Designing an antibody against a Clostridium DUF3006 protein

This site on the DUF3006 domain-containing protein from Clostridium poses a mixed chemical problem. Its strands and loops carry many charged groups, which need polar partners when they are taken out of water, while a helix and the tail beyond it display oily side chains. One antibody surface has to suit both.

The target sequence is: MFNEKLTYIVDRIEENLVVCENKQGDIINIASEKINGKPKDGDVLVEEENLFYIDDELTKKRRREIEFLMKGMWE

The starting antibody Fv is: VH: DVKLQESGGGSVKLGGSLKLSCVVSGFTFSNHLMSWVRQTPEKRLELVAVIDESGNKKYYPDNVKGRFTISRDNAENTLYLQMSSLKSEDTALYYCARPLRLSLAYKYWGQGTSVTVSS VL: DIQLTQSPASLAVSLGQRATISCRASQSVLYNGYNYLHWYQHKPGQPPKLLIKYASELASGVPARFSGSGSGTDFTLNIHPVEEEDTATYYCQHTYSLPFTFGGGTKLEIK

Folding the sequences together gives this model.
Amino acid sequence: MFNEKLTYIVDRIEENLVVCENKQGDIINIASEKINGKPKDGDVLVEEENLFYIDDELTKKRRREIEFLMKGMWE
Amino acid sequence: DVKLQESGGGSVKLGGSLKLSCVVSGFTFSNHLMSWVRQTPEKRLELVAVIDESGNKKYYPDNVKGRFTISRDNAENTLYLQMSSLKSEDTALYYCARPLRLSLAYKYWGQGTSVTVSS
Amino acid sequence: DIQLTQSPASLAVSLGQRATISCRASQSVLYNGYNYLHWYQHKPGQPPKLLIKYASELASGVPARFSGSGSGTDFTLNIHPVEEEDTATYYCQHTYSLPFTFGGGTKLEIK
Repeated sequence: MFNEKLTYIVDRIEENLVVCENKQGDIINIASEKINGKPKDGDVLVEEENLFYIDDELTKKRRREIEFLMKGMWE
Repeated sequence: DVKLQESGGGSVKLGGSLKLSCVVSGFTFSNHLMSWVRQTPEKRLELVAVIDESGNKKYYPDNVKGRFTISRDNAENTLYLQMSSLKSEDTALYYCARPLRLSLAYKYWGQGTSVTVSS
Repeated sequence: DIQLTQSPASLAVSLGQRATISCRASQSVLYNGYNYLHWYQHKPGQPPKLLIKYASELASGVPARFSGSGSGTDFTLNIHPVEEEDTATYYCQHTYSLPFTFGGGTKLEIK
């Protein structure tokens, strides 16, 4: 658990804010100017030195994990 | 702020029907699984139904399957539970709940709406 | 279906002491390094409150006097030191497979 980067899942985009959820499910608003890139719904953001970056590999990993769980669950 | 508000509970006779609603705000409703969970008079907690983001996949435990229908209207941010052929064992406090995306633990709950089934 | 058996059904604990609540699953809830077992606190007139997810991870805003442990089938919730506000019923729950089921609950009273 030590030295793990903080991650956030994008819930939605508002005019000057990106609304996210952290790992605990809390709603966190991030100013759009603090984010490198143009995030979209479902992207994973990683916080580094009070700036936020879209992590494409974590985004893909999270989507695969959710899809795997959902397939097994509905059967 | 995430908010869930149930409504539509009440008293109903055996064999009757009732439709519950849950209006939500503070998150993108269409991106989340939703559930109905009930607390019986014996203080047991029971899953009643689960619905996926699109409303196409639904799950019911055996004791309500065929009698209850979960549905959602993503445009209106509203979750529904249609209950039919009600039995005395369906008397409970019904909660609308949203699980977390990966753990599926229920972090967000409404206040509950009471359903009493009487003879 | 996975059955969760909690013990004890009730306990009374002196203020400041340790409360220990057990939850046993009828089959393992461990998948890909995560135990899909969670703990809730339920007080009358309020919805259940998530305390712990994944057996041991505290939810936001939950005091450190709550802790969870265990893996596979045997899990424990500890409250130390117990405070007056901890009077509640505690439930374990799994989300390993459908249906998600809850333990029968453990009622904690402060002596």

All structures and outcomes here are computed predictions, plausible but untested by experiment. Binder residues are marked HC (heavy chain) or LC (light chain), and unmarked residues are the target's. Numbering runs sequentially along each chain and follows no antibody scheme. Each mutant is compared with the working design, the best so far.

Q: Does LC Y36D improve binding to the target?

A: No, a regression is predicted. LC Tyr36, in CDR-L1, grazes the target's Leu69, whereas the aspartate cannot be placed with confidence. A charge probably makes a poor neighbour for this hydrophobic helix residue. The starting design stays.

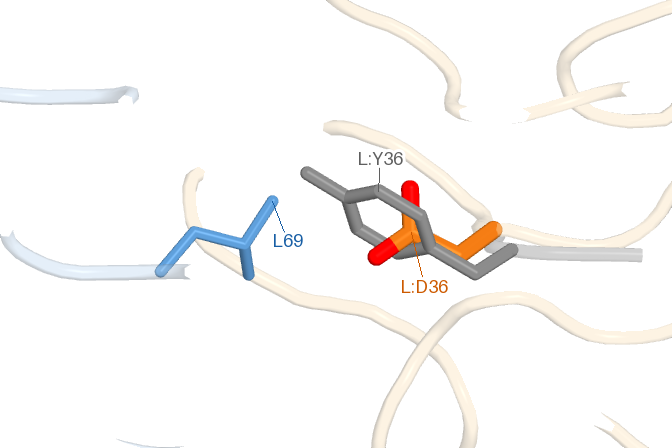
LC Y36D beside target Leu69, with the old side chain in gray, the new one in orange and the target in blue. Each close-up shows one of several predicted models, with close polar atoms joined by dashes; the text counts only contacts that most of the models share.

Q: Is HC R101H with LC F100Q a gain, a loss or neutral for binding?

A: A predicted gain. In CDR-H3, HC His101 keeps the arginine's contact with Ile9, adds Gly42 and makes backbone hydrogen bonds to Glu21 and Arg62. In CDR-L3, LC Phe100 rests against Met73, while its glutamine replacement only brushes Met70. The pose shifts, moving HC Thr28 toward Asp41 and HC Val2 from Ile27 to Arg12. The compact histidine may seat its loop better, but neither swap can be credited alone. Both enter the working design.

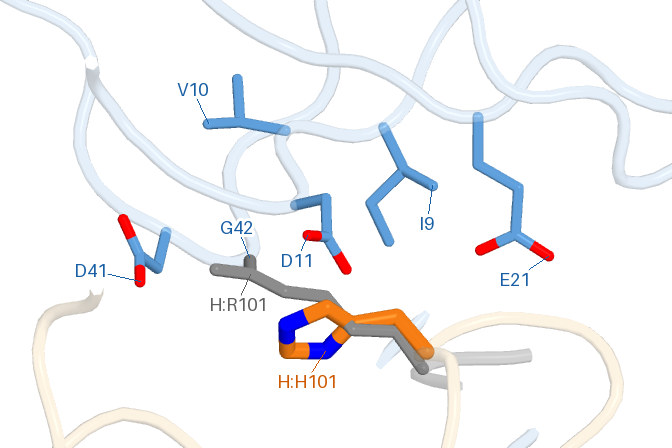
HC R101H among target Ile9, Glu21, Asp41 and Gly42, with the old binder laid onto the new pose.

Q: What would you expect from HC F27G?

A: Expect weaker binding, probably. HC Phe27 only skims Arg12 and Asp41, yet with glycine there, its CDR-H1 neighbours HC Thr28 and HC His32 lose their hydrogen bonds to Asp41. The ring probably braces the loop in a way flexible glycine cannot. The swap is dropped.

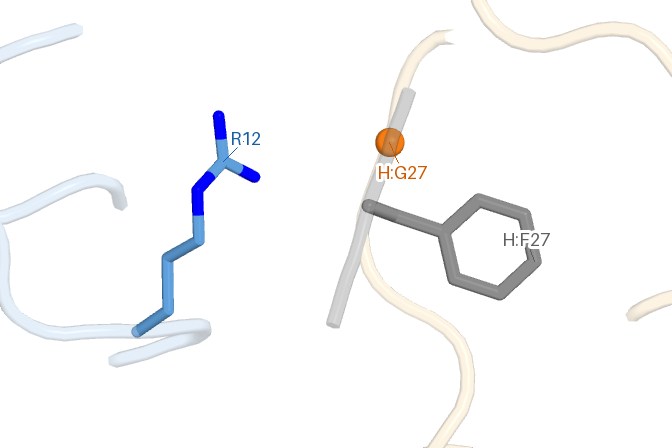
HC F27G near target Arg12, with the old binder laid onto the new pose.

Q: Does HC R98K with HC L104V reduce affinity?

A: Yes, predicted affinity falls. In CDR-H3, HC Arg98 forms a salt bridge with Asp11, but lysine pairs with Glu21. HC Leu104 lies against Leu69, but valine meets Met70. Contacts with Asp41 and Gly42 are lost elsewhere, suggesting a looser hold on that target loop. This mutant cannot divide the blame, and neither swap is kept.

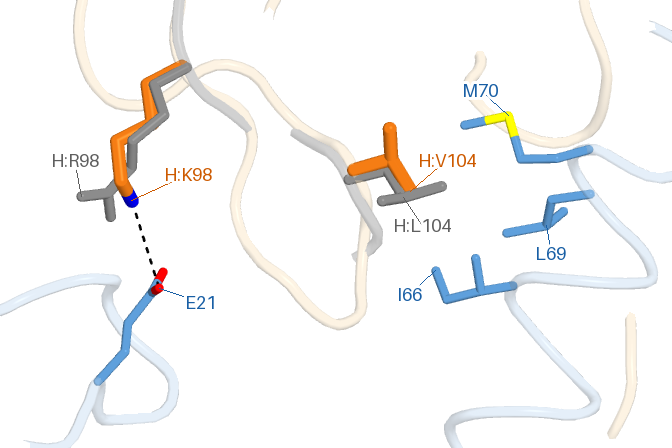
HC R98K and HC L104V with target Glu21, Leu69 and Met70, the old binder laid onto the new pose.

Q: Is HC N31T with LC T95I an improvement?

A: No, it is modelled as a step back. HC Asn31 hydrogen-bonds to the backbone of Asp41, which the shorter threonine hardly reaches. In CDR-L3, isoleucine loses the faint contact of LC Thr95 with Leu69. New bonds from HC Ser103 to Glu21 apparently do not compensate. Either swap could be responsible, and both are discarded.

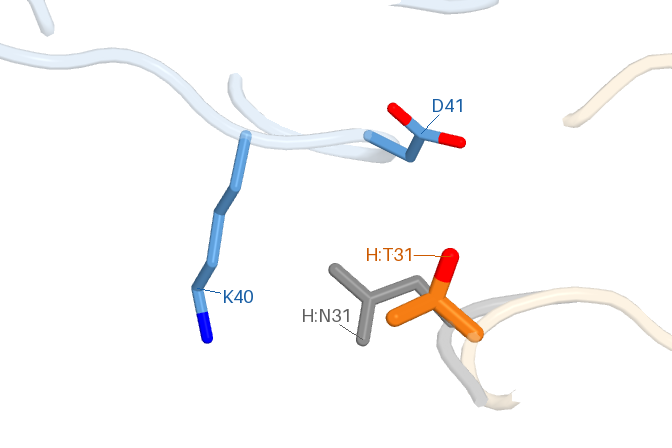
HC N31T beside target Lys40 and Asp41.

Q: How would you label HC L33I: gain, loss or neutral?

A: Neutral, by prediction. This CDR-H1 side chain moves from Trp74 to Met70, while LC Leu98 picks up Trp74 and HC Leu104 gains Met70. One hydrophobic arrangement seems as good as the other, and leucine stays.

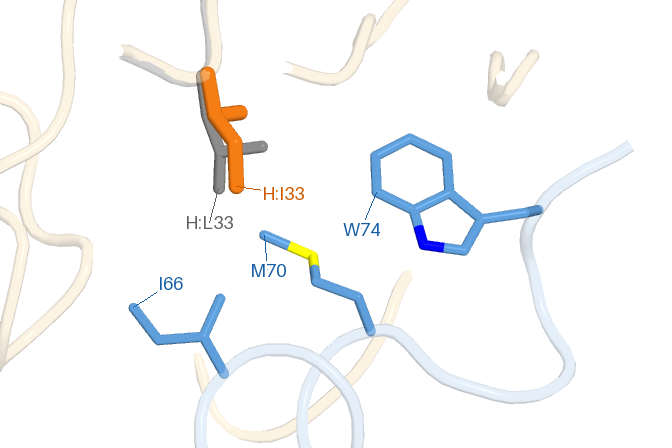
HC L33I among target Ile66, Met70 and Trp74.

Q: What should happen to binding with LC S97N?

A: Expect roughly unchanged binding. In CDR-L3, LC Ser97 sits against Lys71, whereas asparagine just reaches Leu69. Neither makes a hydrogen bond to the target, so little seems to be at stake. The swap is not adopted.

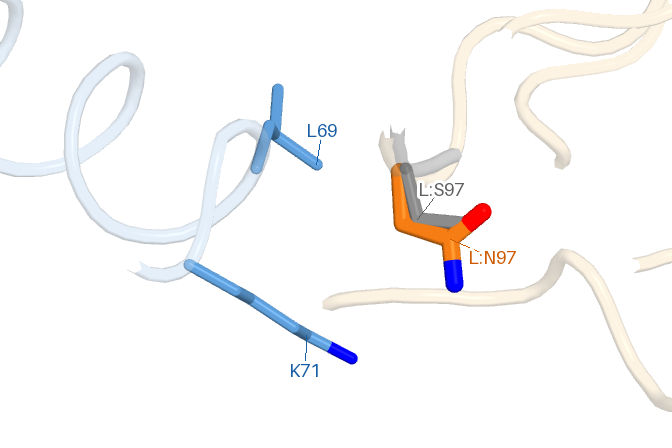
LC S97N near target Leu69 and Lys71.

Q: Does HC R98K on its own lower affinity?

A: Yes, it lowers the computed affinity. The salt bridge again moves from Asp11 to Glu21, and HC Thr28 and HC Asn31 lose their hydrogen bonds with Asp41. Extra packing against Met70 and Glu65 does not rescue it. Positive charge alone appears insufficient: arginine's reach and broad guanidinium group may keep the heavy chain aligned. This swap could also account for the earlier loss alongside HC L104V. Arginine stays.

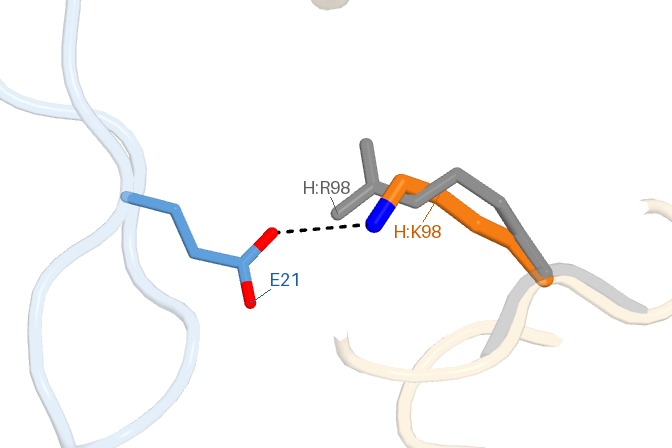
HC R98K beside target Glu21, with the old binder laid onto the new pose.

Q: Does HC N56H with HC L100M make a better binder?

A: No, predicted binding is neither better nor worse. HC position 56, in CDR-H2, only grazes Glu75 with either side chain. In CDR-H3, HC Met100 lies against Glu21 as leucine does, still offering a nonpolar surface to a charged residue. Neither swap is carried forward.

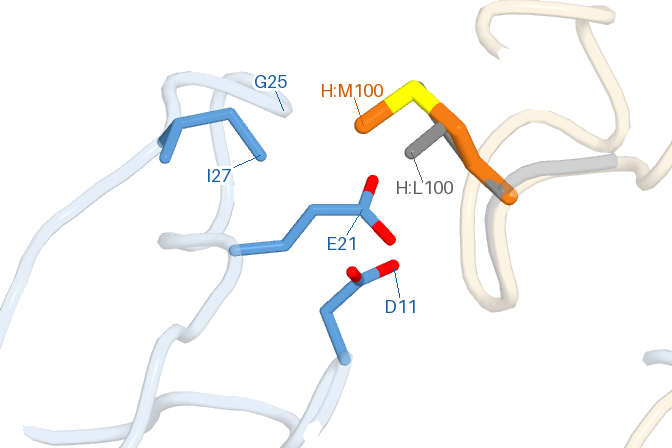
HC L100M among target Asp11, Glu21, Gly25 and Ile27.

Q: Does HC T28K with HC H32S count as a gain, a loss or neutral?

A: A predicted loss. HC His32 hydrogen-bonds to Asp41 and the backbone of Asp11, while the small serine makes no lasting contact. HC Lys28 replaces threonine's backbone bond to Asp41 with a salt bridge and also engages Asp11 and Arg12. The pose shifts, and HC Asn31 rearranges its bonds. The new charge pair may be worth less than the network it replaces, though the swaps are not tested separately. Both are dropped.

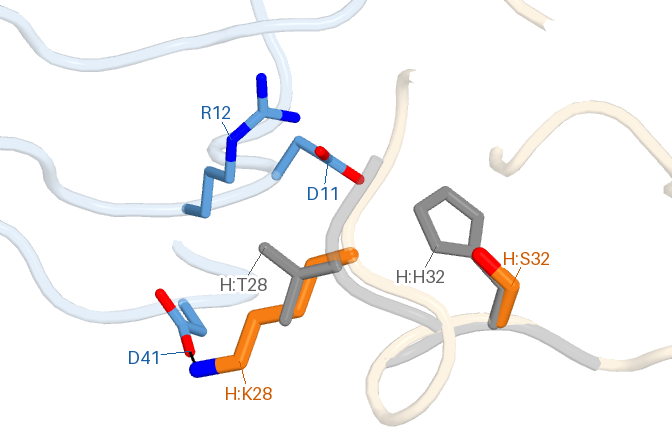
HC T28K and HC H32S with target Asp11, Arg12 and Asp41, the old binder laid onto the new pose.

Q: What would you expect if LC L98G were applied?

A: Expect much stronger binding, probably. LC Leu98 presses against Met70 and Met73. Glycine gives that up and forms a backbone-to-backbone hydrogen bond with Leu69. The heavy chain gains contacts too, with HC Leu33 on Met70, HC Val50 on Met73 and the HC Tyr60 backbone bonding to Glu75, while LC Ser97 leaves Lys71. Removing bulk from CDR-L3 plausibly lets the helix end and tail settle between the chains. The swap joins the working design.

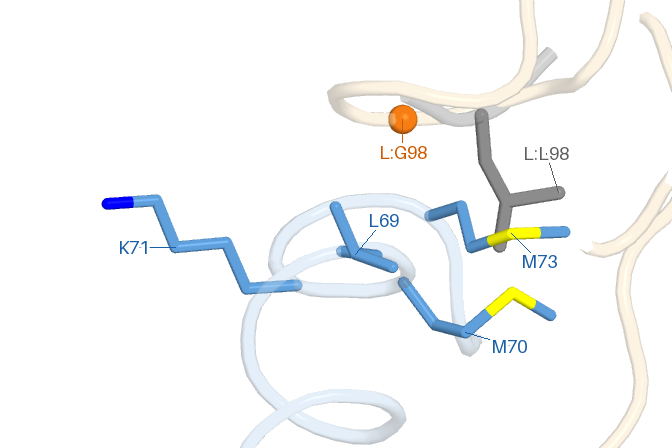
LC L98G with target Leu69, Met70, Lys71 and Met73.

Q: Does HC K107Y reduce affinity?

A: No, it leaves predicted affinity about where it is. Near the end of CDR-H3, tyrosine leans on Ile27 just as lysine does, and its hydroxyl finds no target partner. Hydrogen bonds gained elsewhere, to Glu21 and Gln24, bring no clear benefit. The working design is unchanged.

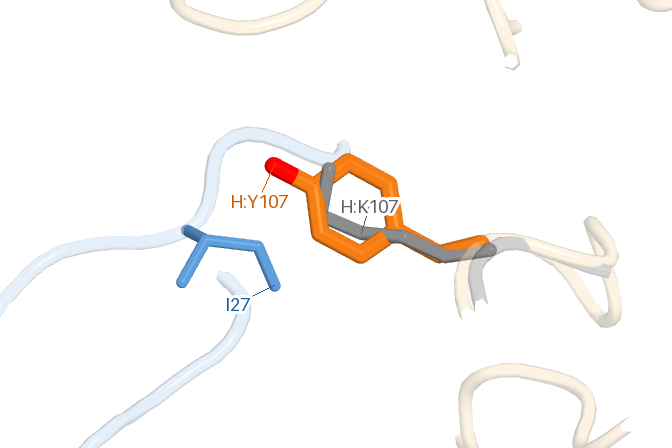
HC K107Y beside target Ile27.

Q: Does HC L100S with HC K107Y improve binding?

A: Yes, an improvement is predicted. HC Ser100 hydrogen-bonds to Glu21, which leucine merely touches. HC Tyr107 keeps the Ile27 contact and now bonds to Glu21 and the backbone of Gly25. Nearby, HC Leu102 loses its bonds to Glu21 and Arg62, while HC Leu104 gains Ile66 and Met70. Since tyrosine alone is neutral, serine may open room for both hydroxyls to reach the carboxylate, although serine alone is untested. Both swaps are carried forward.

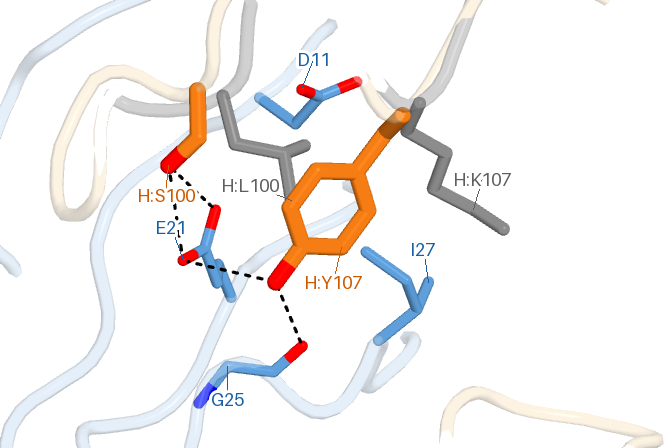
HC L100S and HC K107Y among target Asp11, Glu21, Gly25 and Ile27.

Q: Which label fits HC Y107N with LC K53A: gain, loss or neutral?

A: Loss, as modelled. HC Asn107 scarcely reaches Glu21 and lacks the tyrosine's hydrogen bonds and Ile27 contact. In the framework, alanine removes the salt bridge from LC Lys53 to Asp26 and its bond to the Gln24 backbone. Both replacements are probably too short for this polar patch, but their separate costs are unknown. Neither is kept.

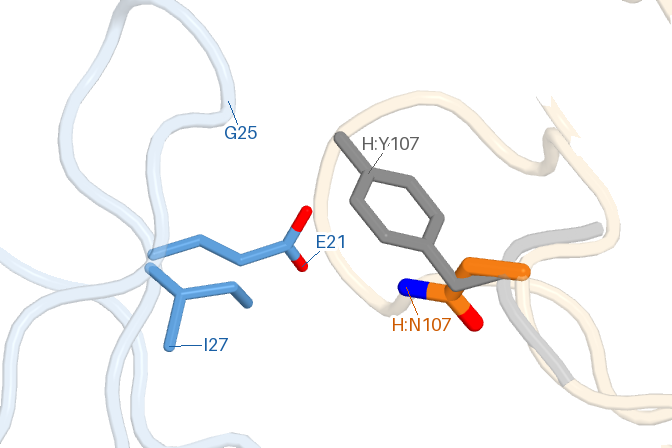
HC Y107N near target Glu21, Gly25 and Ile27.

Q: What would you anticipate from LC S97P with LC G98S?

A: Expect about the same binding. LC Pro97 gives up only glancing contacts with Leu69 and Lys71. LC Ser98 trades glycine's bond with Leu69 for one to the Lys71 backbone, and it touches Met73. Other contacts come and go. A small residue that can bond to the target backbone seems sufficient at LC position 98. The working design stays as it is.

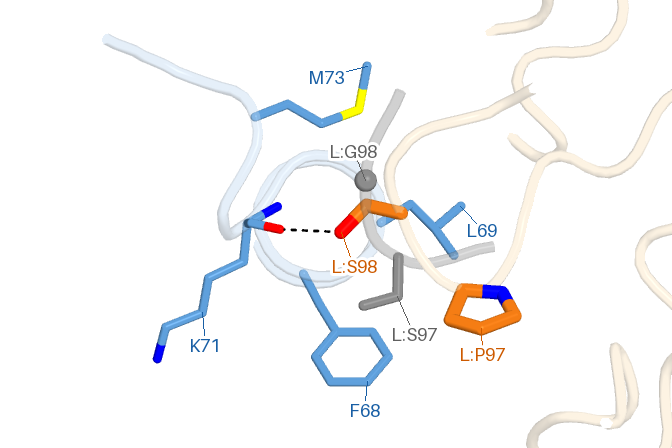
LC S97P and LC G98S with target Phe68, Leu69, Lys71 and Met73.

Q: Does HC S103P with LC Y96F weaken binding?

A: Yes, predicted affinity drops sharply. LC Phe96 keeps the tyrosine's contacts with Phe68 and Leu69, and HC Pro103 loses only a slight touch on Glu21, so direct contacts explain little. However, HC Ser100 loses its bond to Glu21, HC His101 its bond to Arg62, and HC Leu102 its contact with Lys23. Rigid proline may distort CDR-H3, though a role for the missing tyrosine hydroxyl cannot be excluded. Both swaps are rejected.

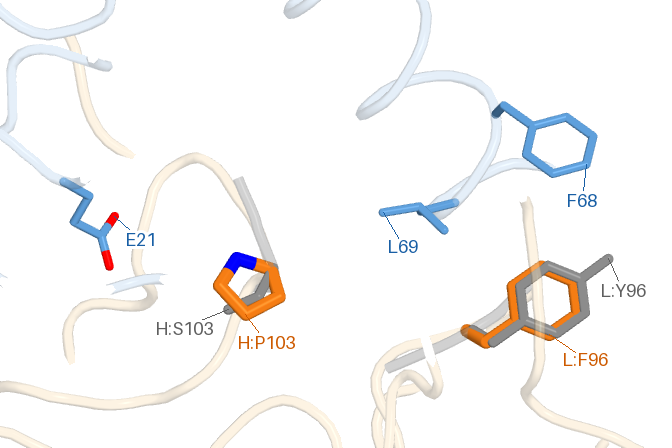
HC S103P and LC Y96F with target Glu21, Phe68 and Leu69.

The best design overall carries HC L100S, HC R101H, HC K107Y, LC L98G and LC F100Q. It is predicted to bind far better than the start, with a confidently modelled interface.

Its sequence is: VH: DVKLQESGGGSVKLGGSLKLSCVVSGFTFSNHLMSWVRQTPEKRLELVAVIDESGNKKYYPDNVKGRFTISRDNAENTLYLQMSSLKSEDTALYYCARPSHLSLAYYYWGQGTSVTVSS VL: DIQLTQSPASLAVSLGQRATISCRASQSVLYNGYNYLHWYQHKPGQPPKLLIKYASELASGVPARFSGSGSGTDFTLNIHPVEEEDTATYYCQHTYSGPQTFGGGTKLEIK

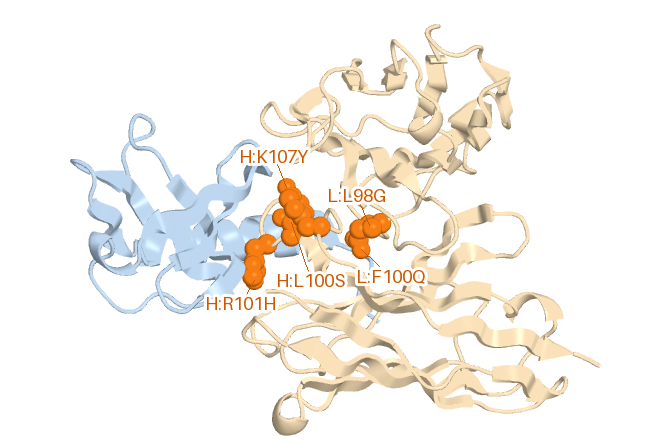
The final complex, with the target pale blue, the binder pale orange and side chains that differ from the start as orange spheres.

On the target's polar face, the predictions favor precisely placed partners for the acids: HC Arg98 for Asp11; HC Thr28, HC Asn31 and HC His32 for Asp41; the hydroxyls of HC Ser100 and HC Tyr107 for Glu21; and LC Lys53 for Asp26. HC His101 fits against Ile9, Gly42 and Arg62. Several of these preferences rest on paired swaps.

Along the helix and tail, they favor hydrophobic cover: HC Leu33, HC Val50, HC Tyr59 and HC Leu104 around Met70, Met73 and Trp74, and light-chain aromatic rings against Phe68 and Leu69. LC position 98 does best small, probably so that the target backbone can approach.

The predictions argue against aspartate at LC position 36, lysine at HC position 98, and shortening the polar side chains that reach the acids. They also counsel against glycine at HC position 27 and, less certainly, proline at HC position 103, where residues that hardly touch the target appear to support the loops that do.